# Nanobody mutations against a winged helix-turn-helix protein

The surface covered by this nanobody had three parts: a helical face with exposed hydrophobic side chains, neighbouring strands, and a loop with backbone groups available for hydrogen bonding. It belonged to a winged helix-turn-helix domain-containing protein from Bacillota.

Target sequence: MMNLNRNNTHIRRTPVPTDLLLNPHLSNDAKAAAAILYTYDDSRWSLAEMAAGLHTTEEKLSEIFSVLNEWGYLNIHFEDGVSVLMLL

Starting nanobody: EVQLVESGGGLVQPGGSLTLSCAASGFTFNPLFMAWYRQAPGKKRELVAGIIGPRITDYMDSVKGRFTISRDNAKNSVYLQMNSLRAEDTAVYYCAAADTLTLVPDYWGQGTLVTVSS

All structures and binding effects described here were computed, and none was measured. Residues are numbered sequentially along each chain, not by an antibody scheme, and CDR1 to CDR3 are the nanobody's binding loops.

## Design 1: I52W

Binder I52, in CDR2, rested against target I76. Tryptophan here was predicted to make a worse binder, so the starting design stayed. The complex could not be modelled reliably, but the indole ring may have been too bulky for the space beside the strand.

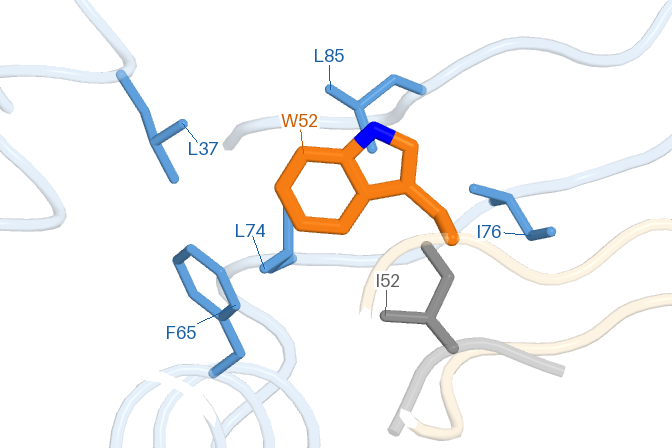
I52W, with the old side chain in gray, the new one in orange, and target L37, F65, L74, I76 and L85 in blue. Only one of the repeated predictions is pictured each time, with dashes for its possible hydrogen bonds; the discussion ignores those that don't recur across predictions.

## Design 2: D58L

Binder D58, in CDR2, touched target I76 and F78 and hydrogen-bonded to the F78 backbone. Changing it to leucine sharply decreased predicted affinity, and the mutation was dropped. No trustworthy structure emerged. Leucine resembles aspartate in shape, so the loss of polarity was the likely problem.

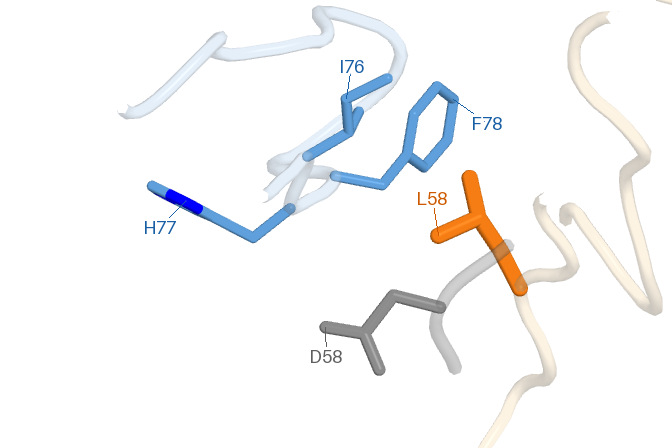
D58L beside target I76, H77 and F78.

## Design 3: I56N

In CDR2, binder I56 lay across target F65, S66 and N69 on a helix and I76 on a strand. Asparagine was computed to be a strongly affinity-reducing replacement and was discarded. The binder's placement became uncertain, plausibly because a polar amide suited this partly hydrophobic patch poorly.

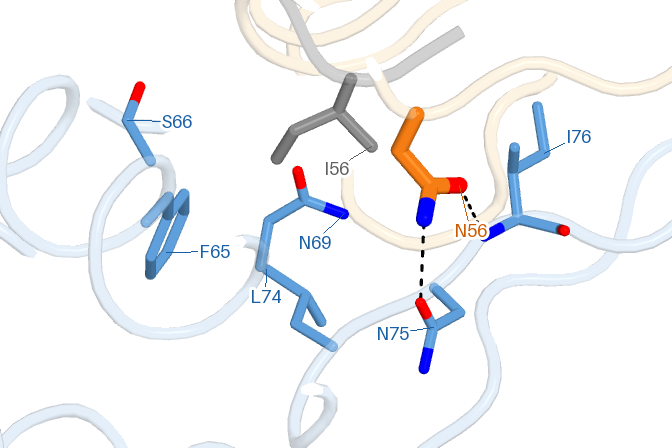
I56N with target F65, S66, N69 and I76.

## Design 4: L101F

Binder L101, in CDR3, contacted target S43, W45, F65 and L85, and its backbone paired with those of S43 and W45. The binder bearing L101F was predicted to outperform the starting design and became the best design so far.

The ring reached target L37, S46, L47 and M50 while still touching W45, F65 and L85, and of the backbone bonds only that to W45 remained. Phenylalanine probably filled this hydrophobic pocket more completely. Elsewhere, binder D58 gained contact with target H77.

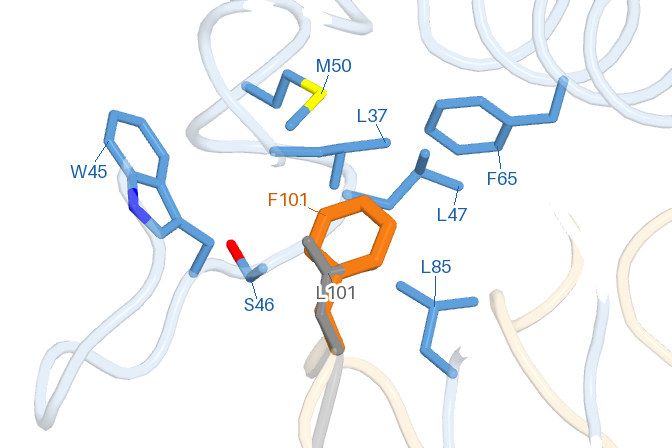
L101F among target L37, W45, L47, M50, F65 and L85.

## Design 5: R55Y

Binder R55, in CDR2, formed a salt bridge with target E70. With tyrosine, the prediction was a weaker binder, and arginine stayed. The ring only grazed target S66, and binder F29 lost target E59. Giving up a charge pair for so little packing probably explained the decline.

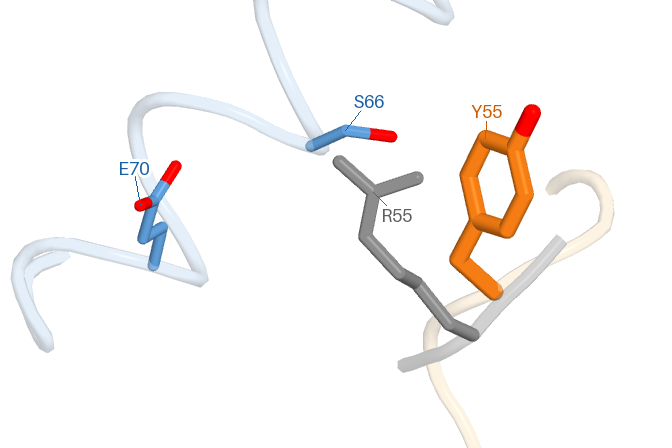
R55Y near target S66 and E70.

## Design 6: D58L

Leucine again replaced binder D58, now alongside F101, where the aspartate touched target I76, H77 and F78 and bonded to the F78 backbone. The mutation greatly lowered predicted affinity and was rejected. Again there was no dependable structure, and the better-filled CDR3 pocket apparently could not offset the lost polar group.

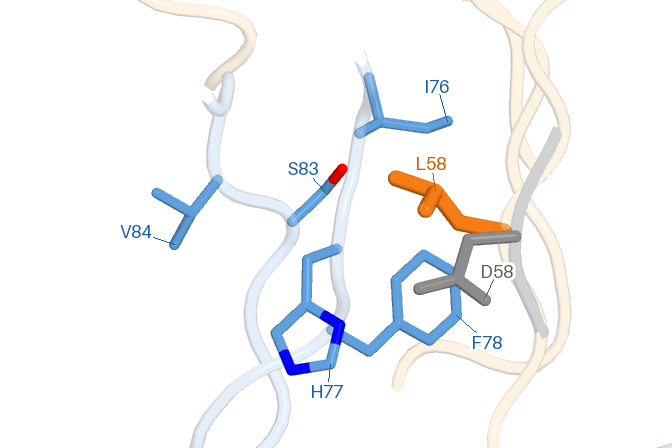
D58L laid onto the earlier design's pose, with target I76, H77, F78, S83 and V84.

## Design 7: D58E

Glutamate lengthened binder D58 by one carbon, beside the same target residues, I76 to F78. The variant was modelled as roughly affinity-neutral and was not adopted.

E58 touched target I76 and F78 without the hydrogen bond, while binder R55 gained a salt bridge to target E63. Either the carboxylate mattered more than that particular bond, or new contacts compensated.

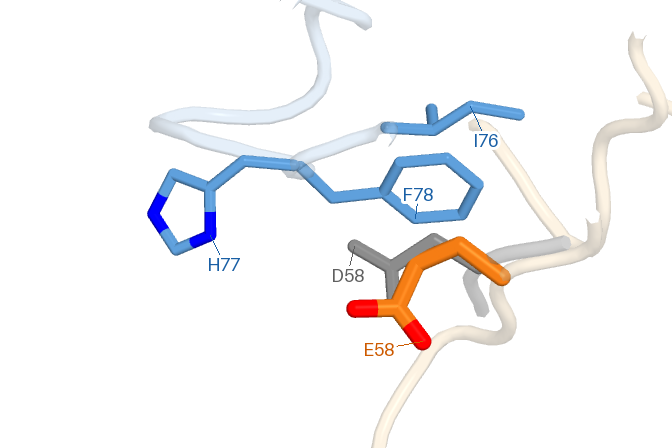
D58E next to target I76, H77 and F78.

## Design 8: T102Y

Binder T102, in CDR3, only brushed target R44 and S83 at this stage. In the predictions, the binder bearing T102Y fell far below the best design so far and was set aside. Its position on the target was unresolved. A large ring may have crowded the target loop next to binder F101.

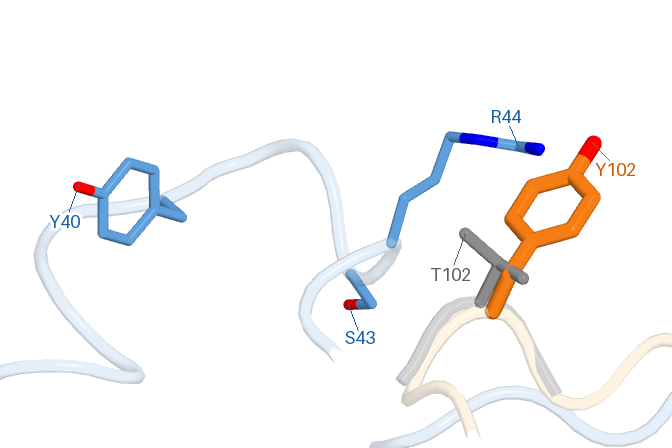
T102Y with target Y40, S43 and R44.

## Design 9: D58S

Serine shortened and neutralized binder D58, which lay along target I76 to F78 and bonded to the F78 backbone. The expected result was poorer binding, so aspartate remained.

S58 still touched target I76 and F78 but hydrogen-bonded to the I76 backbone, and binder I56 lost target N75. Serine fell between the acids and leucine, suggesting that polarity helped and a carboxylate helped more.

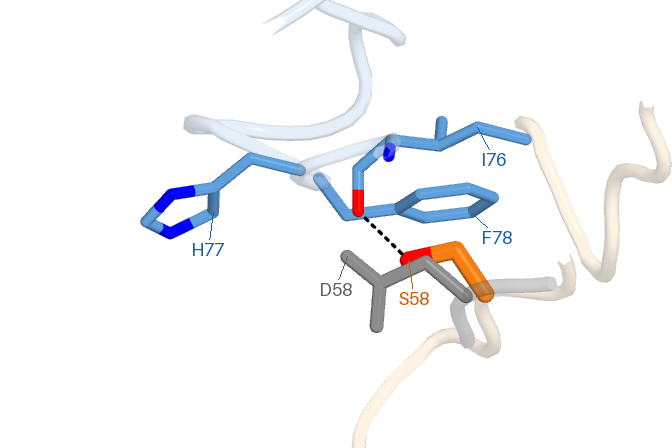
D58S alongside target I76, H77 and F78.

## Design 10: G53V

Binder G53, in CDR2, had no side chain and hardly reached target S62. Changing it to valine increased predicted affinity, and G53V joined L101F in the best design so far.

Valine settled against target S62 and F65, probably filling empty space over the helix. Binder P54 gained target S66, although binder L32 lost target F65 and binder I56 lost target I76.

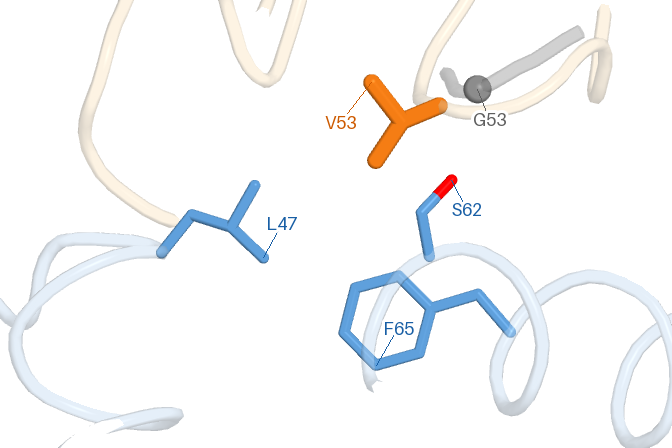
G53V with target L47, S62 and F65.

## Design 11: T102K

Binder T102 now contacted target S43 and R44 and shared a backbone hydrogen bond with S43. T102K was computed to be affinity-reducing and was not kept.

Lysine touched only target S43, without the bond. Binder D99 lost its backbone bond to target L47, and binder F101 lost target Y40 and S43. A long, positive side chain near target R44 may have unsettled CDR3.

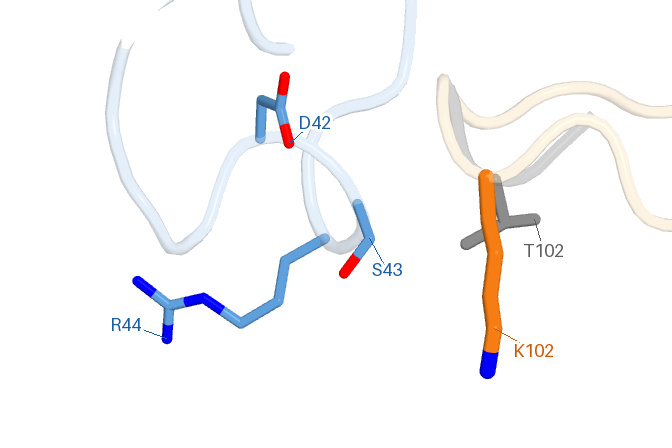
T102K beside target D42, S43 and R44.

## Design 12: I56Q

Binder I56 now sat against target F65, N69 and N75. The binder bearing glutamine was predicted to underperform the best design so far by a wide margin, so isoleucine stayed.

Q56 touched target N75 and I76 and hydrogen-bonded to the I76 backbone, but left F65 and N69. Binder F29 and V53 also lost helix contacts. Together with I56N, this suggested that an amide could not replace hydrophobic packing here.

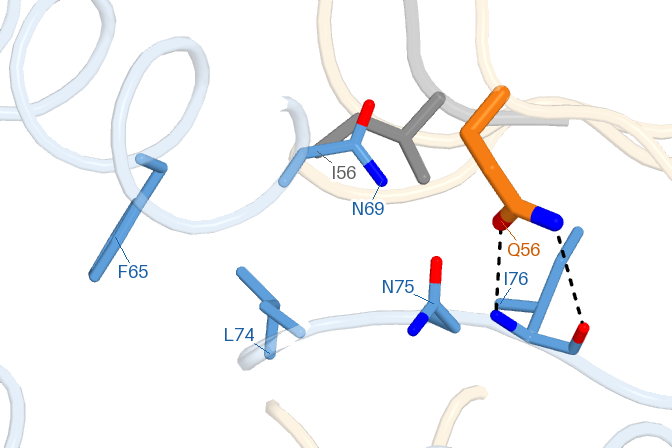
I56Q among target F65, N69, N75 and I76.

## Design 13: F101V

Binder F101 occupied the pocket lined by target L37, Y40, W45, L47, M50 and F65. Valine gave a worse predicted binder and was discarded. It touched only target S43, W45 and L85, and binder T102 lost its backbone bond to target S43. Valine was probably too short to fill the pocket.

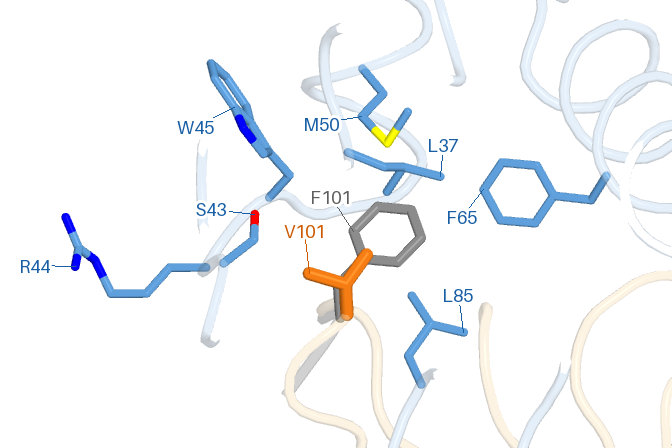
F101V with target L37, S43, W45, M50, F65 and L85.

## Design 14: F101M

Methionine put a flexible chain in place of the binder F101 ring in that same pocket. The mutation reduced modelled affinity, so phenylalanine remained. M101 reached target L37, W45, F65 and L85 but missed Y40, L47 and M50. As with leucine and valine, hydrophobicity seemed less effective without the breadth of a ring.

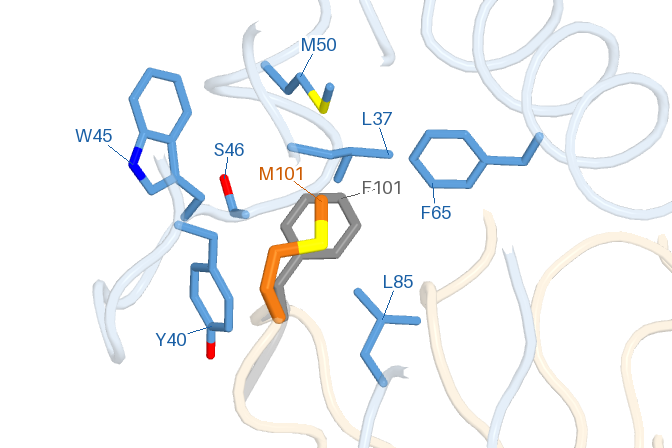
F101M among target L37, Y40, W45, M50, F65 and L85.

## Design 15: T100G

Binder T100, in CDR3, leaned on target R44 and W45. T100G was predicted to be an affinity-reducing mutation and was dropped.

Glycine made only glancing contact with target S43 and W45, and binder F29 traded target L47, E59 and S62 for A48. Lost packing and a more flexible backbone may both have contributed.

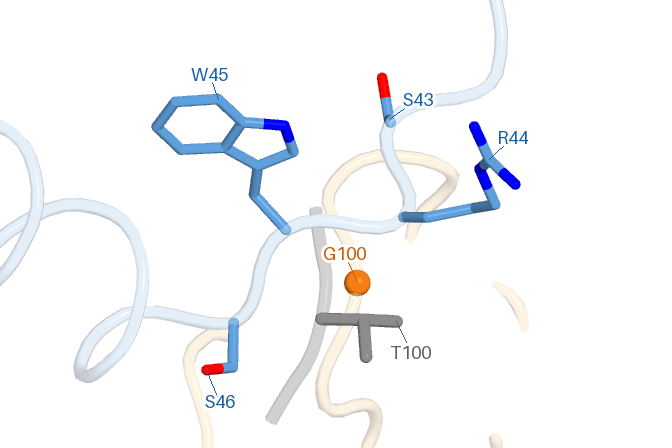
T100G near target S43, R44, W45 and S46.

## Design 16: I52L

Leucine moved the branch point of binder I52, which touched target I76, without altering its size. The binder bearing I52L was predicted to surpass the best design so far, and the mutation was carried forward with G53V and L101F. L52 kept target I76 and added L85, so its shape may have fitted the strands better.

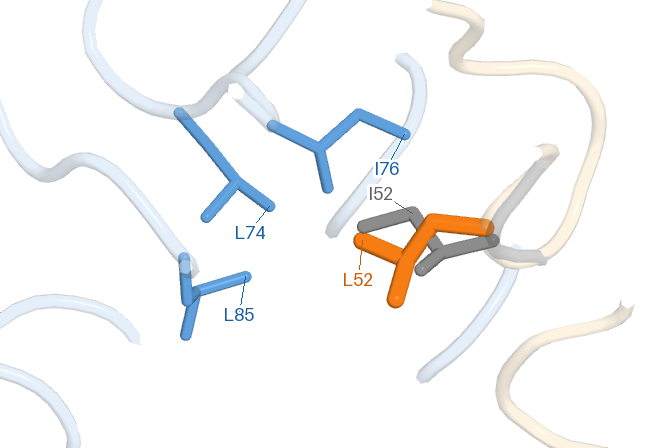
I52L with target L74, I76 and L85.

## Design 17: D99G

Binder D99, in CDR3, now only skimmed target W45, S46 and L47. Glycine was probably a neutral change for predicted binding and was not adopted.

It made the same faint contacts, suggesting that the side chain had contributed little. Binder I56 gained target L74 while binder L52 lost target L85, a caution against crediting that contact alone for the effect of I52L.

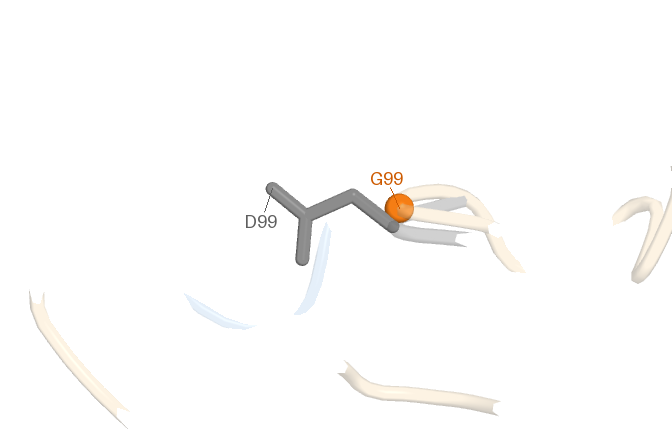
D99G, with no target residue close enough to be drawn.

## Design 18: T102D

Binder T102 still lay against target S43 and R44, bonded backbone to backbone with S43. Aspartate left predicted affinity about the same, and threonine was retained.

D102 preserved the contact and bond with target S43, and binder D99 regained its backbone bond to target L47. Compared with tyrosine and lysine, short polar residues seemed to let the loops sit together.

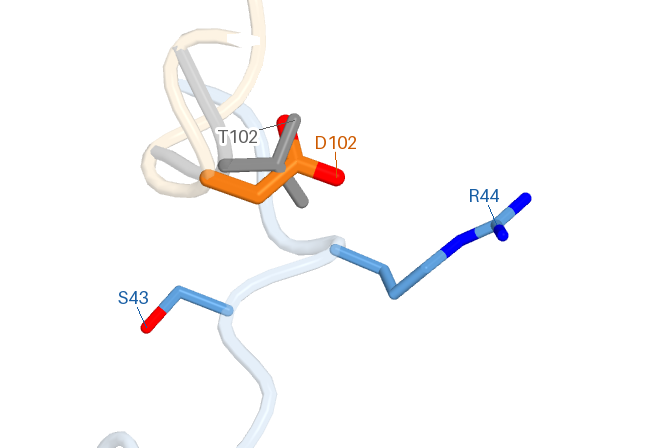
T102D beside target S43 and R44.

## Design 19: F33I

Binder F33, in CDR1, rested on target I76 and S83. The isoleucine variant was computed to be strongly affinity-reducing and was rejected.

I33 made no lasting target contact, and binder F29 lost target L47, E59 and S62 while gaining A48. The ring probably supplied the reach needed to seat CDR1 across the site.

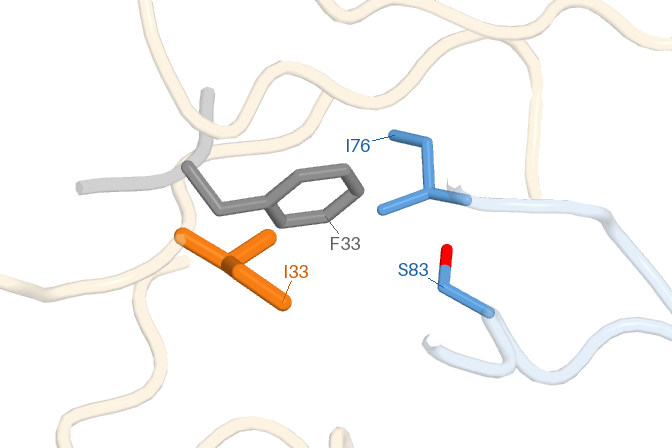
F33I with target I76 and S83.

## The combination of I52L, G53V and L101F

Design 16, carrying these three mutations, was the best overall. It was predicted to bind far better than the starting nanobody, and its interface was modelled with confidence.

Final sequence: EVQLVESGGGLVQPGGSLTLSCAASGFTFNPLFMAWYRQAPGKKRELVAGILVPRITDYMDSVKGRFTISRDNAKNSVYLQMNSLRAEDTAVYYCAAADTFTLVPDYWGQGTLVTVSS

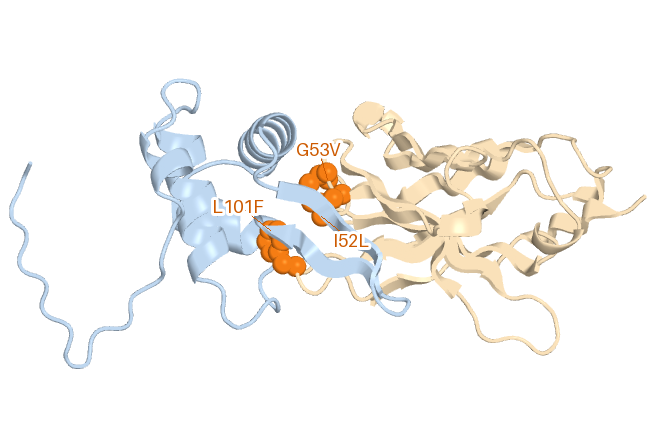
The whole final complex, with the target in pale blue, the binder in pale orange, and the I52L, G53V and L101F side chains as orange spheres.

## What this target wants from a binder

The predictions favored hydrophobic side chains matched to each space. Phenylalanine at binder position 101 suited the pocket around target L37, W45, M50 and F65 better than leucine, valine or methionine. Binder V53 and I56 covered the helix around target F65, while binder F33 and L52 covered the strands around target I76.

Around this core, they favored an acidic residue at binder position 58, threonine over glycine at 100, a short polar residue at 102, and arginine over tyrosine at 55. Position 99 tolerated losing its side chain. The largest predicted penalties came from isoleucine at 33, amides at 56, leucine at 58 and tyrosine at 102, and the predictions also argued against tryptophan at 52 and lysine at 102.